The target was a bacterial corrinoid adenosyltransferase: MFYTGKGDNGTTSTFGSCDQRISKSSAVTEALGTLDEVNSFLGVVKMHTRAREMFVSGTEGTLFELVDAVQQNLFIVQAEVAGADKHIEEGKVVEIETLINAIEADLPPIKSFFVSGGTELTALVDFARTLSRRAERRVVAVTEEADTARGESPERVQKISKYTLAYLNRLSSLLYAIARQVNHKSGITEEQPHY

The starting binder was a 124-residue nanobody: QVQLQESGGGLVQAGGSLRLSCTTSGFRSNSYTVSWFRQAPGEEREFVGAINLPVESTDYADSVKGRFTISRDNAKNTFYLQMNSLKTEDTAVYYCAKPRLFGGLKDPSEYNYWGQGTQVTVSS

This is the structural model for those sequences.
Amino acid sequence: MFYTGKGDNGTTSTFGSCDQRISKSSAVTEALGTLDEVNSFLGVVKMHTRAREMFVSGTEGTLFELVDAVQQNLFIVQAEVAGADKHIEEGKVVEIETLINAIEADLPPIKSFFVSGGTELTALVDFARTLSRRAERRVVAVTEEADTARGESPERVQKISKYTLAYLNRLSSLLYAIARQVNHKSGITEEQPHY
Amino acid sequence: QVQLQESGGGLVQAGGSLRLSCTTSGFRSNSYTVSWFRQAPGEEREFVGAINLPVESTDYADSVKGRFTISRDNAKNTFYLQMNSLKTEDTAVYYCAKPRLFGGLKDPSEYNYWGQGTQVTVSS
């Protein structure tokens, strides 16, 4: 049943905690909402990669495969934030750092800010980047509440792995690099802001 | 198309050595990973180790550290798994594999290309 009425008093259930009530305005609820938003929007990005097979520069992966892998990793993050015993492994942080470095090595030096856009796919990736930055801030807020509450109820405090936080921190840089790569491979000269 | 093919498996006595080869083709870039896995009868595929290009950094499972070494022959697009001080529990089918994107990831589901496997049997 998609509707139950159990949230009408301003509470909601998390994954794996269907009988527990938490405030809809809690840090956990905000983090899950923003993670769901960026993950869902990456679905839109992923579909735009189907018509033109584009490879991630300096790797053997397609852009579709990269976006799909990010979505899978975000499900792990969402499960962790919701209270499951799951986390991003160190190997995933090493992977995302290596991808960023490989893409940057194939691009001209970046000397300034660029106006977002260029191609439709570039614009979508840049928007996903901004959503990922907001989701990261919301997940950090979960850790800040956990630190404050640890002395009061340590067994019930949500812990977020350092590798999960590192992954989210790198994700916006990866999406930035991908946006620049899409423009570069599409022959787009990116414009600087007019001041 | 990326392709990987293992060779060099066989029968060896415990304490002995064996070198497996993984011949690769169809890679589009110089930045990629080749990993080794093994599967004993009735068990799941287990990560053995990986080499990451172009740096040639290596990672190994704890069970093989110090005994197994991964290396590359640049001229032949061939990777080697040198296995020393072999034990009976090293008996398995050995596979080389390419992860979907990059890195020596331990979960086999992260890999989208696999070789056919080569049998290594370590007798006591």
């Amino acid at each position: 049943m998609f509707y139950t009425g159990k949230g009408d008093n301003g509470t909601t259930s998390t994954f794996g905690s269907c009988d527990q009530r938490i405030s809809k305005s809690s840090a956990v609820t905000e983090a899950l909402g923003t993670l769901d938003e960026v993950n869902s929007f990456l679905g839109v990005v992923k579909m735009h990669t189907r018509a033109r097979e584009m490879f991630v520069s300096g790797t053997e992966g397609t852009l579709f495969e990269l976006v799909d892998a990010v979505q899978q990793n975000l499900f792990i993050v969402q499960a962790e934030v919701a209270g499951a015993d799951k986390h991003i492994e160190e190997g995933k942080v090493v992977e995302i750092e290596t991808l960023i470095n490989a893409i940057e090595a194939d691009l001209p030096p970046i000397k300034s800010f660029f106006v977002s856009g260029g191609t439709e796919l570039t614009a979508l990736v840049d928007f996903a980047r901004t959503l990922s930055r907001r989701a990261e801030r919301r997940v950090v807020a979960v850790t800040e509440e956990a630190d404050t509450a640890r002395g009061e109820s340590p067994e019930r405090v949500q812990k977020i792995s350092k590798y999960t936080l590192a992954y989210l921190n790198r994700l916006s840089s990866l999406l930035y690099a991908i946006a620049r790569q899409v423009n570069h491979k599409s022959g787009i000269t990116e414009e600087q802001p007019h001041y | 198309q990326v392709q990987l093919q293992e060779s060099g498996g066989g029968l060896v006595q415990a304490g002995g050595s064996l070198r497996l080869s993984c011949t690769t083709s169809g890679f589009r870039s110089n930045s990629y990973t080749v990993s080794w896995f093994r599967q004993a009868p009735g068990e799941e595929r287990e990560f053995v180790g990986a080499i990451n290009l172009p740096v040639e950094s290596t990672d190994y499972a704890d069970s093989v550290k110090g005994r197994f070494t991964i290396s590359r022959d640049n001229a032949k697009n061939t990777f080697y798994l040198q296995m020393n001080s072999l034990k009976t529990e090293d008996t398995a089918v050995y596979y080389c594999a390419k992860p979907r994107l990059f890195g020596g990831l331990k979960d086999p589901s992260e890999y989208n290309y696999w070789g056919q496997g080569t049998q290594v049997t370590v007798s006591s």

The site comprised a target loop running from Phe55 to Thr62, the helical residues Glu65 and Leu66, and a helix face from Gly91 to Ala102. All structures and binding effects described here were computed, and none was measured. Residues are numbered sequentially along each chain, without an antibody scheme. Each design was made from the best one so far, called the parent sequence, and compared with it.

Design 1 was S31K+R100N+F102Q, spanning the binder loops CDR1 and CDR3. The starting nanobody had no reliable placement on the target, so the old residues had no contacts to assign. The edits were predicted to be deleterious and were dropped. The variant could not be placed either, leaving the decline unexplained.

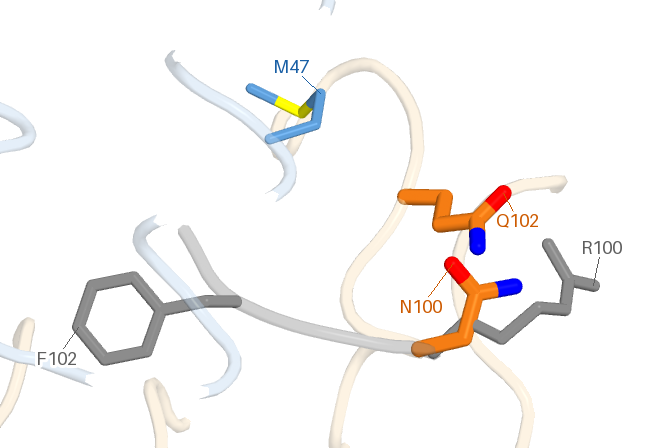
F102Q and R100N near target Met47, with old side chains in gray, new ones in orange and target residues in blue. Here and below, any dashes link polar atoms that lie close in one sampled model; only those that persist from model to model count as bonds in the text.

Design 2 was P54D, in CDR2, where the proline's contacts were likewise unknown. It was predicted to bind more tightly and became the parent sequence. The nanobody now took a defined position, yet its Asp54 made no lasting contact with the target. Removing the proline ring may have freed the loop backbone, but the contacts offered no direct explanation.

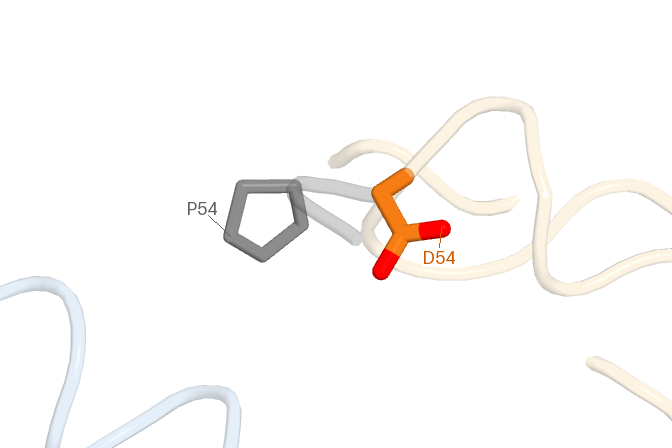
P54D, with no target residue close enough to draw.

Design 3 was R28H+S29N+F102H. Binder Arg28 had rested against target Phe55 and Glu60, and binder Ser29 against target Gly58, with both backbones hydrogen-bonded to that glutamate. Binder Phe102 had lain on target Glu95 and Leu99. The design was predicted to bind more weakly and was set aside. Its placement was uncertain, possibly because CDR1 had lost its hold on the target loop, though the edits could not be separated.

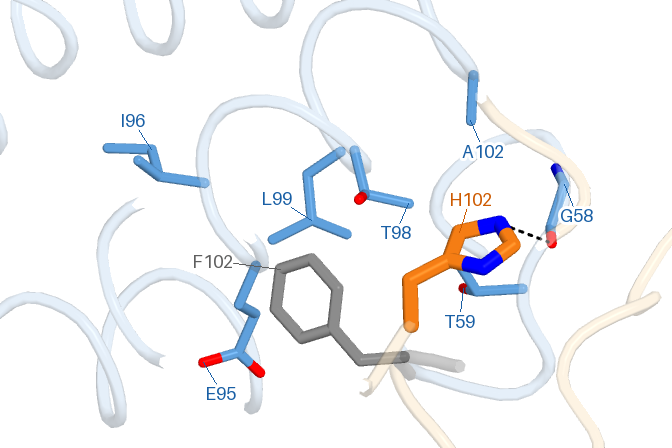
F102H among target Thr59, Glu95, Thr98 and Leu99.

Design 4, E56D, shortened a CDR2 side chain that had no persistent target contact. It was predicted to be neutral, and the parent sequence stayed. The aspartate also remained clear of the target, as might be expected when the same charge is kept outside the interface.

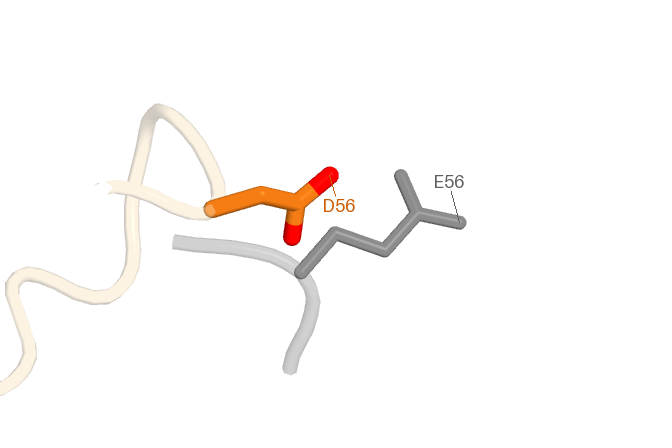
E56D, with no target residue within drawing range.

Design 5 was S31Y+R100S+L101N. Binder Ser31 had only grazed target Gly58. Binder Arg100 had formed a salt bridge with target Glu65 and main-chain hydrogen bonds with target Glu60 and Gly61, while its neighbour Leu101 nestled among target Val56, Thr59, Gly61, Glu65 and Leu66. The combination was predicted to be strongly deleterious and was discarded. No dependable complex emerged, plausibly because a charge pair and a hydrophobic contact were removed together.

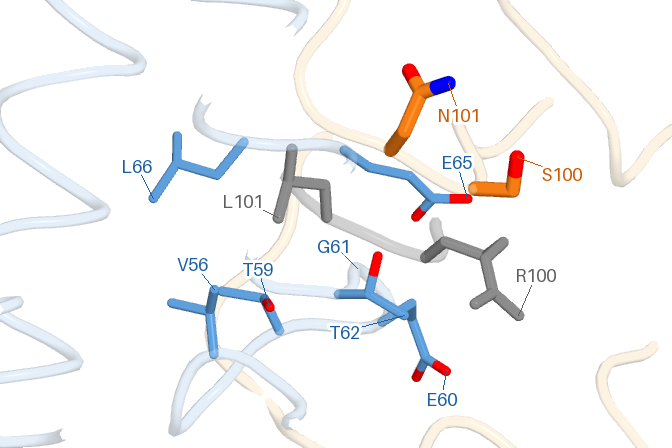
L101N and R100S beside target Val56, Glu60, Glu65 and Leu66.

Design 6 was S29E+L101Y+L105K. In the binder, Ser29 had met target Gly58 and Glu60, Leu101 had filled the patch by target Val56 and Leu66, and Leu105 had leaned on target Glu95. Binding was predicted to be much weaker, so the parent sequence was retained. The nanobody lost its defined position. Tyrosine may have been too bulky for the patch, and the new glutamate may have been repelled by target Glu60.

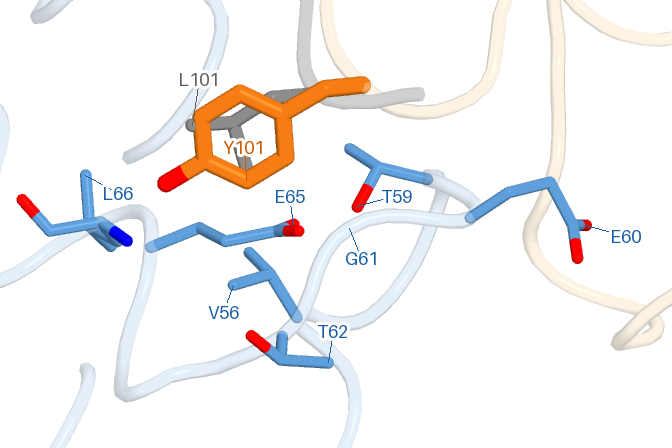
L101Y with target Val56, Thr59, Glu65 and Leu66.

Design 7 was S31P+Y32D+D54P. Of the old residues, only binder Ser31 had reached the target, brushing its Gly58. The set was predicted to be neutral and was not adopted. Binder Pro31 had no stable contact, Asp32 settled against target Gly58, and the restored Pro54 met target Asn101. Aspartate at binder position 54 was thus dispensable in this setting, perhaps because the new contacts compensated.

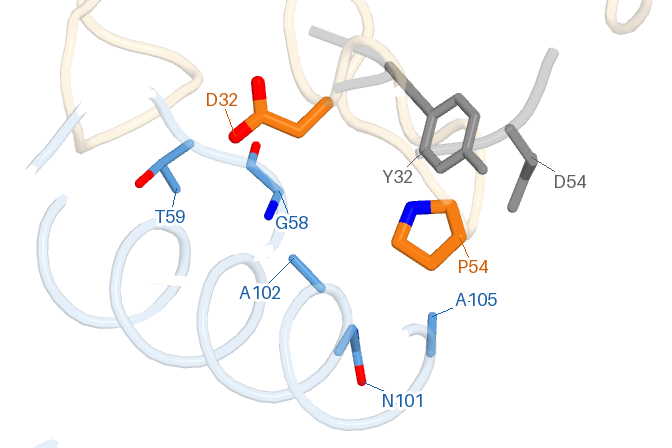
D54P and Y32D near target Gly58, Thr59 and Asn101.

Design 8 was the single edit L101T, at the leucine seated among target Val56, Thr59, Gly61, Glu65 and Leu66. It was predicted to be strongly deleterious and was rejected. This one change left the nanobody without a reliable placement. Threonine is shorter, more polar and branched near the backbone, so it probably could not cover the nonpolar surface that leucine reached.

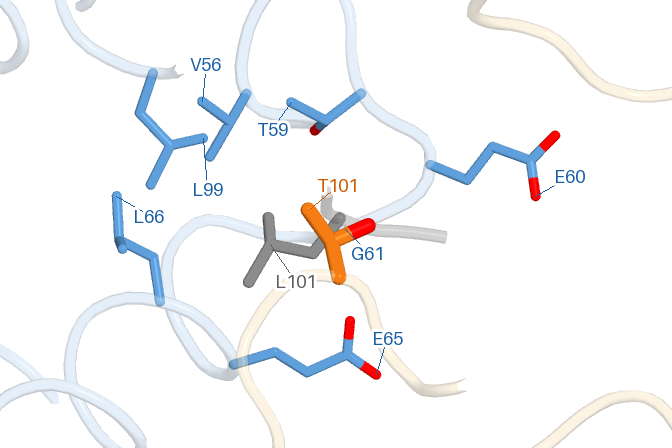
L101T among target Val56, Thr59, Glu65, Leu66 and Leu99.

Design 9 was R28V+P99Y+R100N. All three old residues had touched target Glu60, the proline only lightly. Binder Arg28 had also met target Phe55, and binder Arg100 had paired with target Glu65. The design was predicted to bind much more weakly and went no further. Its contacts could not be assigned, but removing two arginines beside two target glutamates was a likely cost.

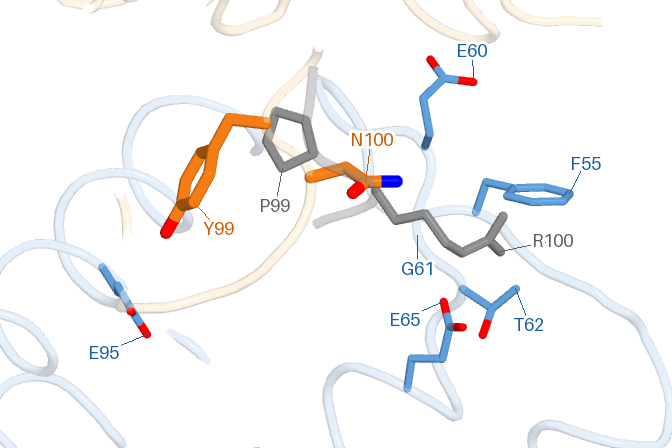
R100N and P99Y near target Glu60, Gly61 and Glu65.

Design 10 was L53Q+F102K+L105H. Binder Leu53 had lain against target Thr98, Phe102 against target Glu95 and Leu99, and Leu105 against target Glu95. The edits were predicted to be neutral, leaving the parent sequence unchanged. The glutamine lost contact, while the lysine and histidine only skimmed target Glu95 and Gly91, respectively. Elsewhere, binder Tyr32 and Arg100 gained packing with target Gly58 and Gly61. Either these gains offset the losses or the three hydrophobic side chains had contributed little.

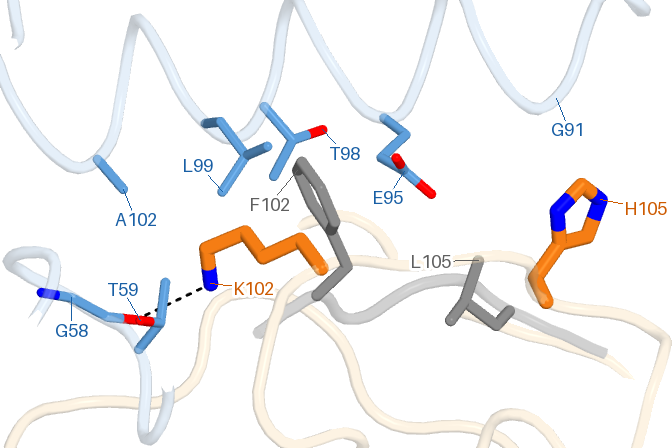
F102K and L105H facing target Gly91, Glu95, Thr98 and Leu99.

Design 11 was V34A+F102P+G103T. Binder Val34 and Gly103 had no regular partners on the target, whereas Phe102 had covered target Glu95 and Leu99. This set was predicted to be beneficial and became the parent sequence. Binder Pro102 fitted against target Thr98 and Leu99, Thr103 lightly met target Lys92, Glu95 and Leu99, and Ala34 stayed out of contact. Binder Leu105 loosened from target Glu95. Proline may have stiffened CDR3 while offering the helix a compact nonpolar ring, although its effect was not isolated.

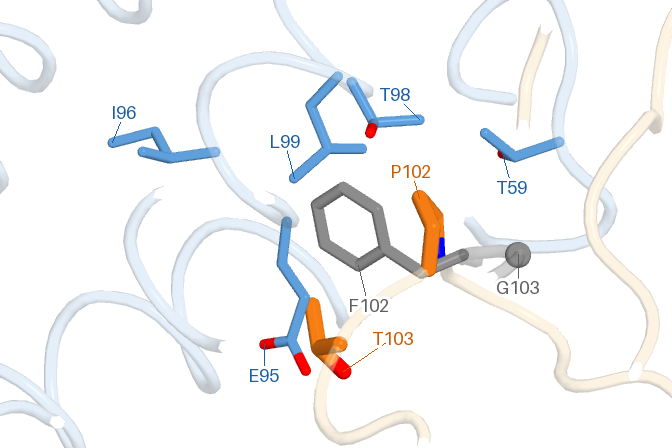
F102P and G103T beside target Glu95, Thr98 and Leu99.

Design 12 was L53D+L101S+G104R. In this parent sequence, binder Leu53 had touched target Asn101, binder Leu101 had occupied its usual patch, and the backbone of binder Gly104 had hydrogen-bonded to target Glu95. The edits were predicted to be strongly deleterious and were dropped. No trustworthy placement remained. Given design 8, a small polar serine at binder position 101 could have sufficed, though replacing the flexible glycine may also have strained CDR3.

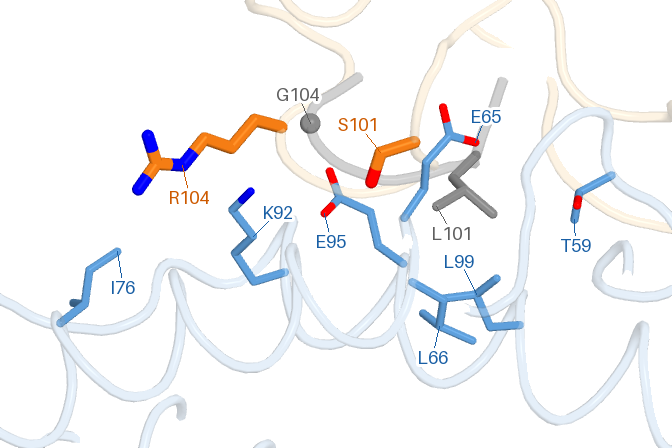
L101S and G104R with target Glu65, Leu66, Lys92 and Glu95.

Design 13 was L53N, at the CDR2 leucine resting on target Asn101. It was predicted to be neutral and was not kept. The new asparagine made only glancing contact with target Thr98 and Asn101. As in design 10, close packing by this leucine appeared to matter little.

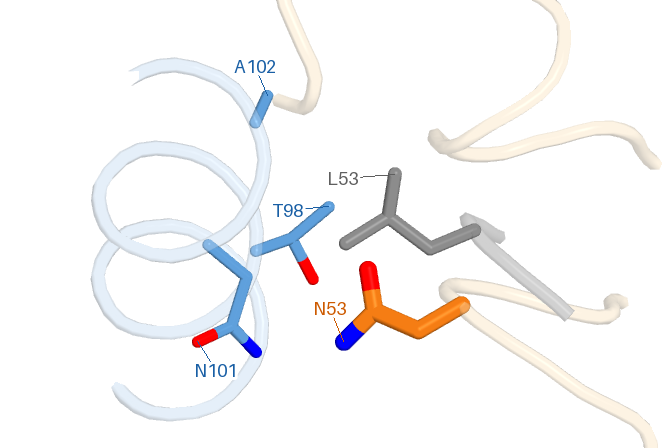
L53N near target Thr98, Asn101 and Ala102.

Design 14 was S31P+A34V+P102F. Binder Ser31 had grazed target Gly58, Ala34 had been out of contact, and Pro102 had sat on target Thr98 and Leu99. The variant was predicted to bind much more weakly and was discarded. It could not be positioned with confidence, although all three incoming residues had been tolerated together in design 7. Context probably mattered, with phenylalanine perhaps fitting poorly once its neighbour at 103 was threonine instead of glycine.

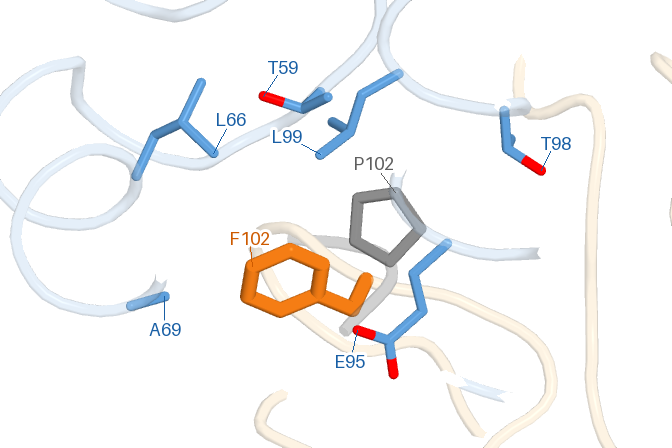
P102F among target Thr59, Leu66, Thr98 and Leu99.

Design 15 was F27R+R28K+S31I. Binder Phe27 had pressed on target Glu60, and Ser31 had brushed target Gly58. Binder Arg28 had engaged target Phe55 and Glu60, though close to the like charge of target Lys185. The edits were predicted to be deleterious and were not carried forward. Binder Arg27 scarcely reached target Glu60, Lys28 lost contact, and Arg100 lost its main-chain bond to target Gly61. Binder Ile31 gained packing with target Thr59 and Thr98, and binder Asn30 bonded to the backbones of target Gly58 and Ala102. These additions apparently could not replace the original hold around target Glu60.

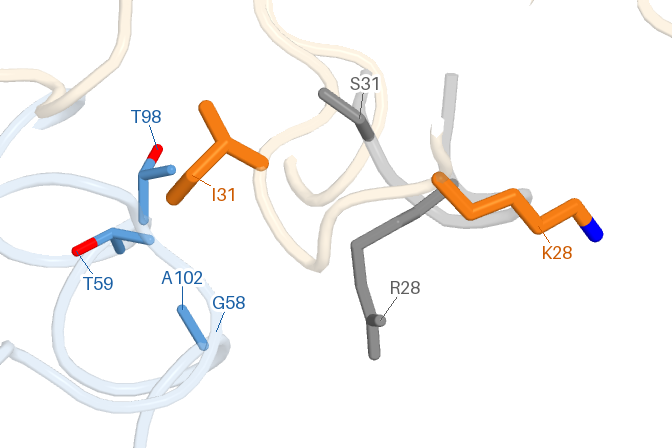
S31I and R28K with target Gly58, Thr59, Thr98 and Ala102.

Design 16 was N30K+Y32N+L105N. Binder Asn30 had lain against target Gly58, which Tyr32 just reached, and binder Leu105 had skimmed target Glu95. The design was predicted to bind much more tightly and became the parent sequence. Binder Lys30 and Asn32 made no lasting contact, and Asn105 still only skimmed the glutamate. The gains appeared in CDR2, where Asp54 met target Thr98 and formed a backbone hydrogen bond to target Asn101, and Val55 met target Glu97. The edits may have let the nanobody settle closer to the helix, but none could be credited alone.

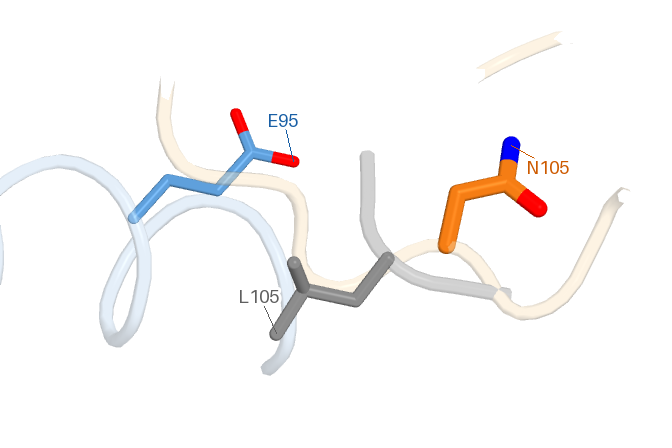
L105N beside target Glu95.

Design 17 was T33S+E56D+D107S. Binder Thr33 had lightly touched target Thr98, and the two acidic residues had no consistent target contact. The set was predicted to be neutral, and the parent sequence stood. None of the replacements engaged the target, suggesting that these positions were peripheral.

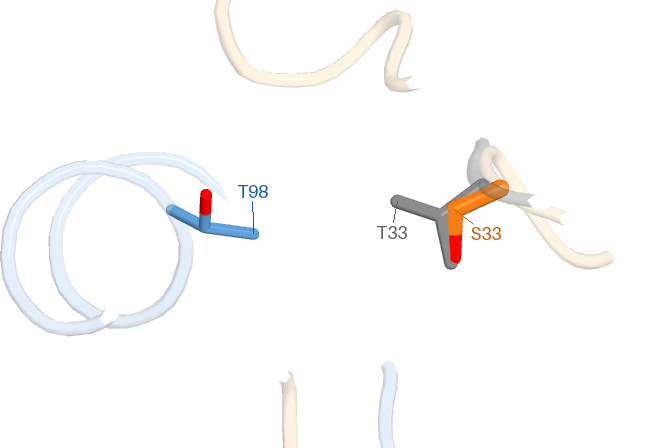
T33S near target Thr98.

Design 18 was R100H+L101Y+G104Q. Binder Arg100 had bonded to target Glu60, Gly61 and Glu65, Leu101 had filled the patch by target Val56 and Leu66, and Gly104 had bonded through its backbone to target Glu95. The edits were predicted to be strongly deleterious and were rejected. The complex was no longer well defined. Histidine, shorter and mostly uncharged, probably could not sustain the salt bridge, and tyrosine may again have crowded the patch.

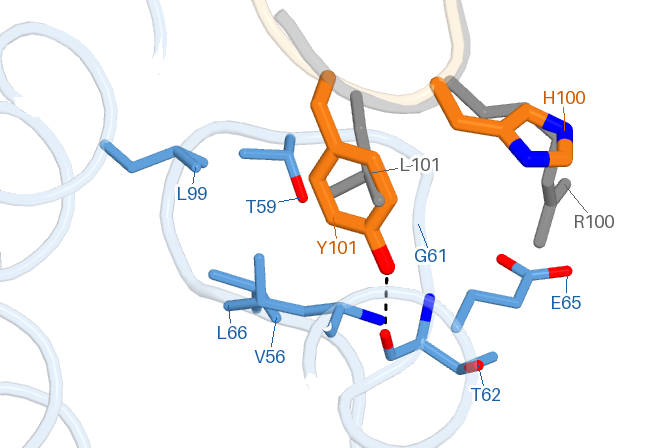
L101Y and R100H with target Val56, Gly61, Glu65 and Leu66.

The best overall was design 16: QVQLQESGGGLVQAGGSLRLSCTTSGFRSKSNTASWFRQAPGEEREFVGAINLDVESTDYADSVKGRFTISRDNAKNTFYLQMNSLKTEDTAVYYCAKPRLPTGNKDPSEYNYWGQGTQVTVSS

It carried N30K+Y32N+V34A+P54D+F102P+G103T+L105N, accumulated from designs 2, 11 and 16. It was predicted to bind much more tightly than the starting nanobody, with a confidently modelled interface.

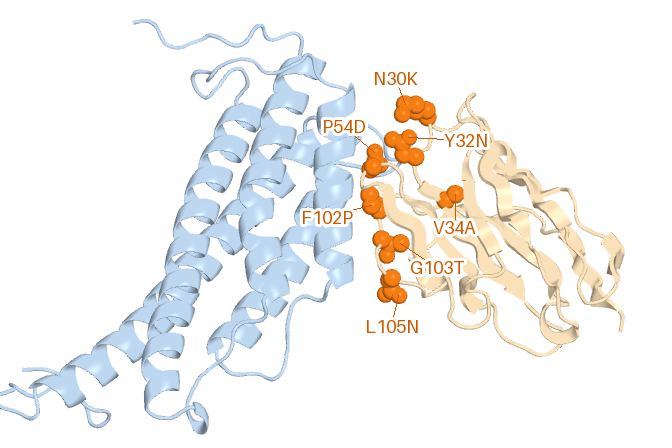
The final complex, with the target in pale blue, the binder in pale orange and side chains that differ from the start as orange spheres.

Against this target, the predictions most clearly favored leucine at binder position 101, a medium-sized aliphatic side chain reaching target Val56 and Leu66. Threonine alone was strongly disfavored there, as was every combination containing serine, asparagine or tyrosine. They also favored long, positively charged arginines at binder positions 100 and 28, the first pairing with target Glu65 and the second lying on target Phe55 and Glu60. Every design replacing either fared worse, though always alongside other edits. Binder Phe27 and Tyr113 added aromatic packing around target Glu60, and binder Ser29 sat against target Gly58.

Along the helix, the favored binder had a compact Pro102 on target Thr98 and Leu99, followed by Thr103 and a Gly104 whose backbone bonded to target Glu95. Its CDR2 residues Asn52, Asp54 and Val55 supplied hydrogen bonds and packing across target Glu97, Thr98 and Asn101. Polar residues at binder positions 30, 32 and 105 were favored as a group, while positions 33, 53, 56 and 107 tolerated the changes tried. Above all, the predictions argued against giving up binder Leu101 or trading the hold on target Glu60 and Glu65 for contacts elsewhere.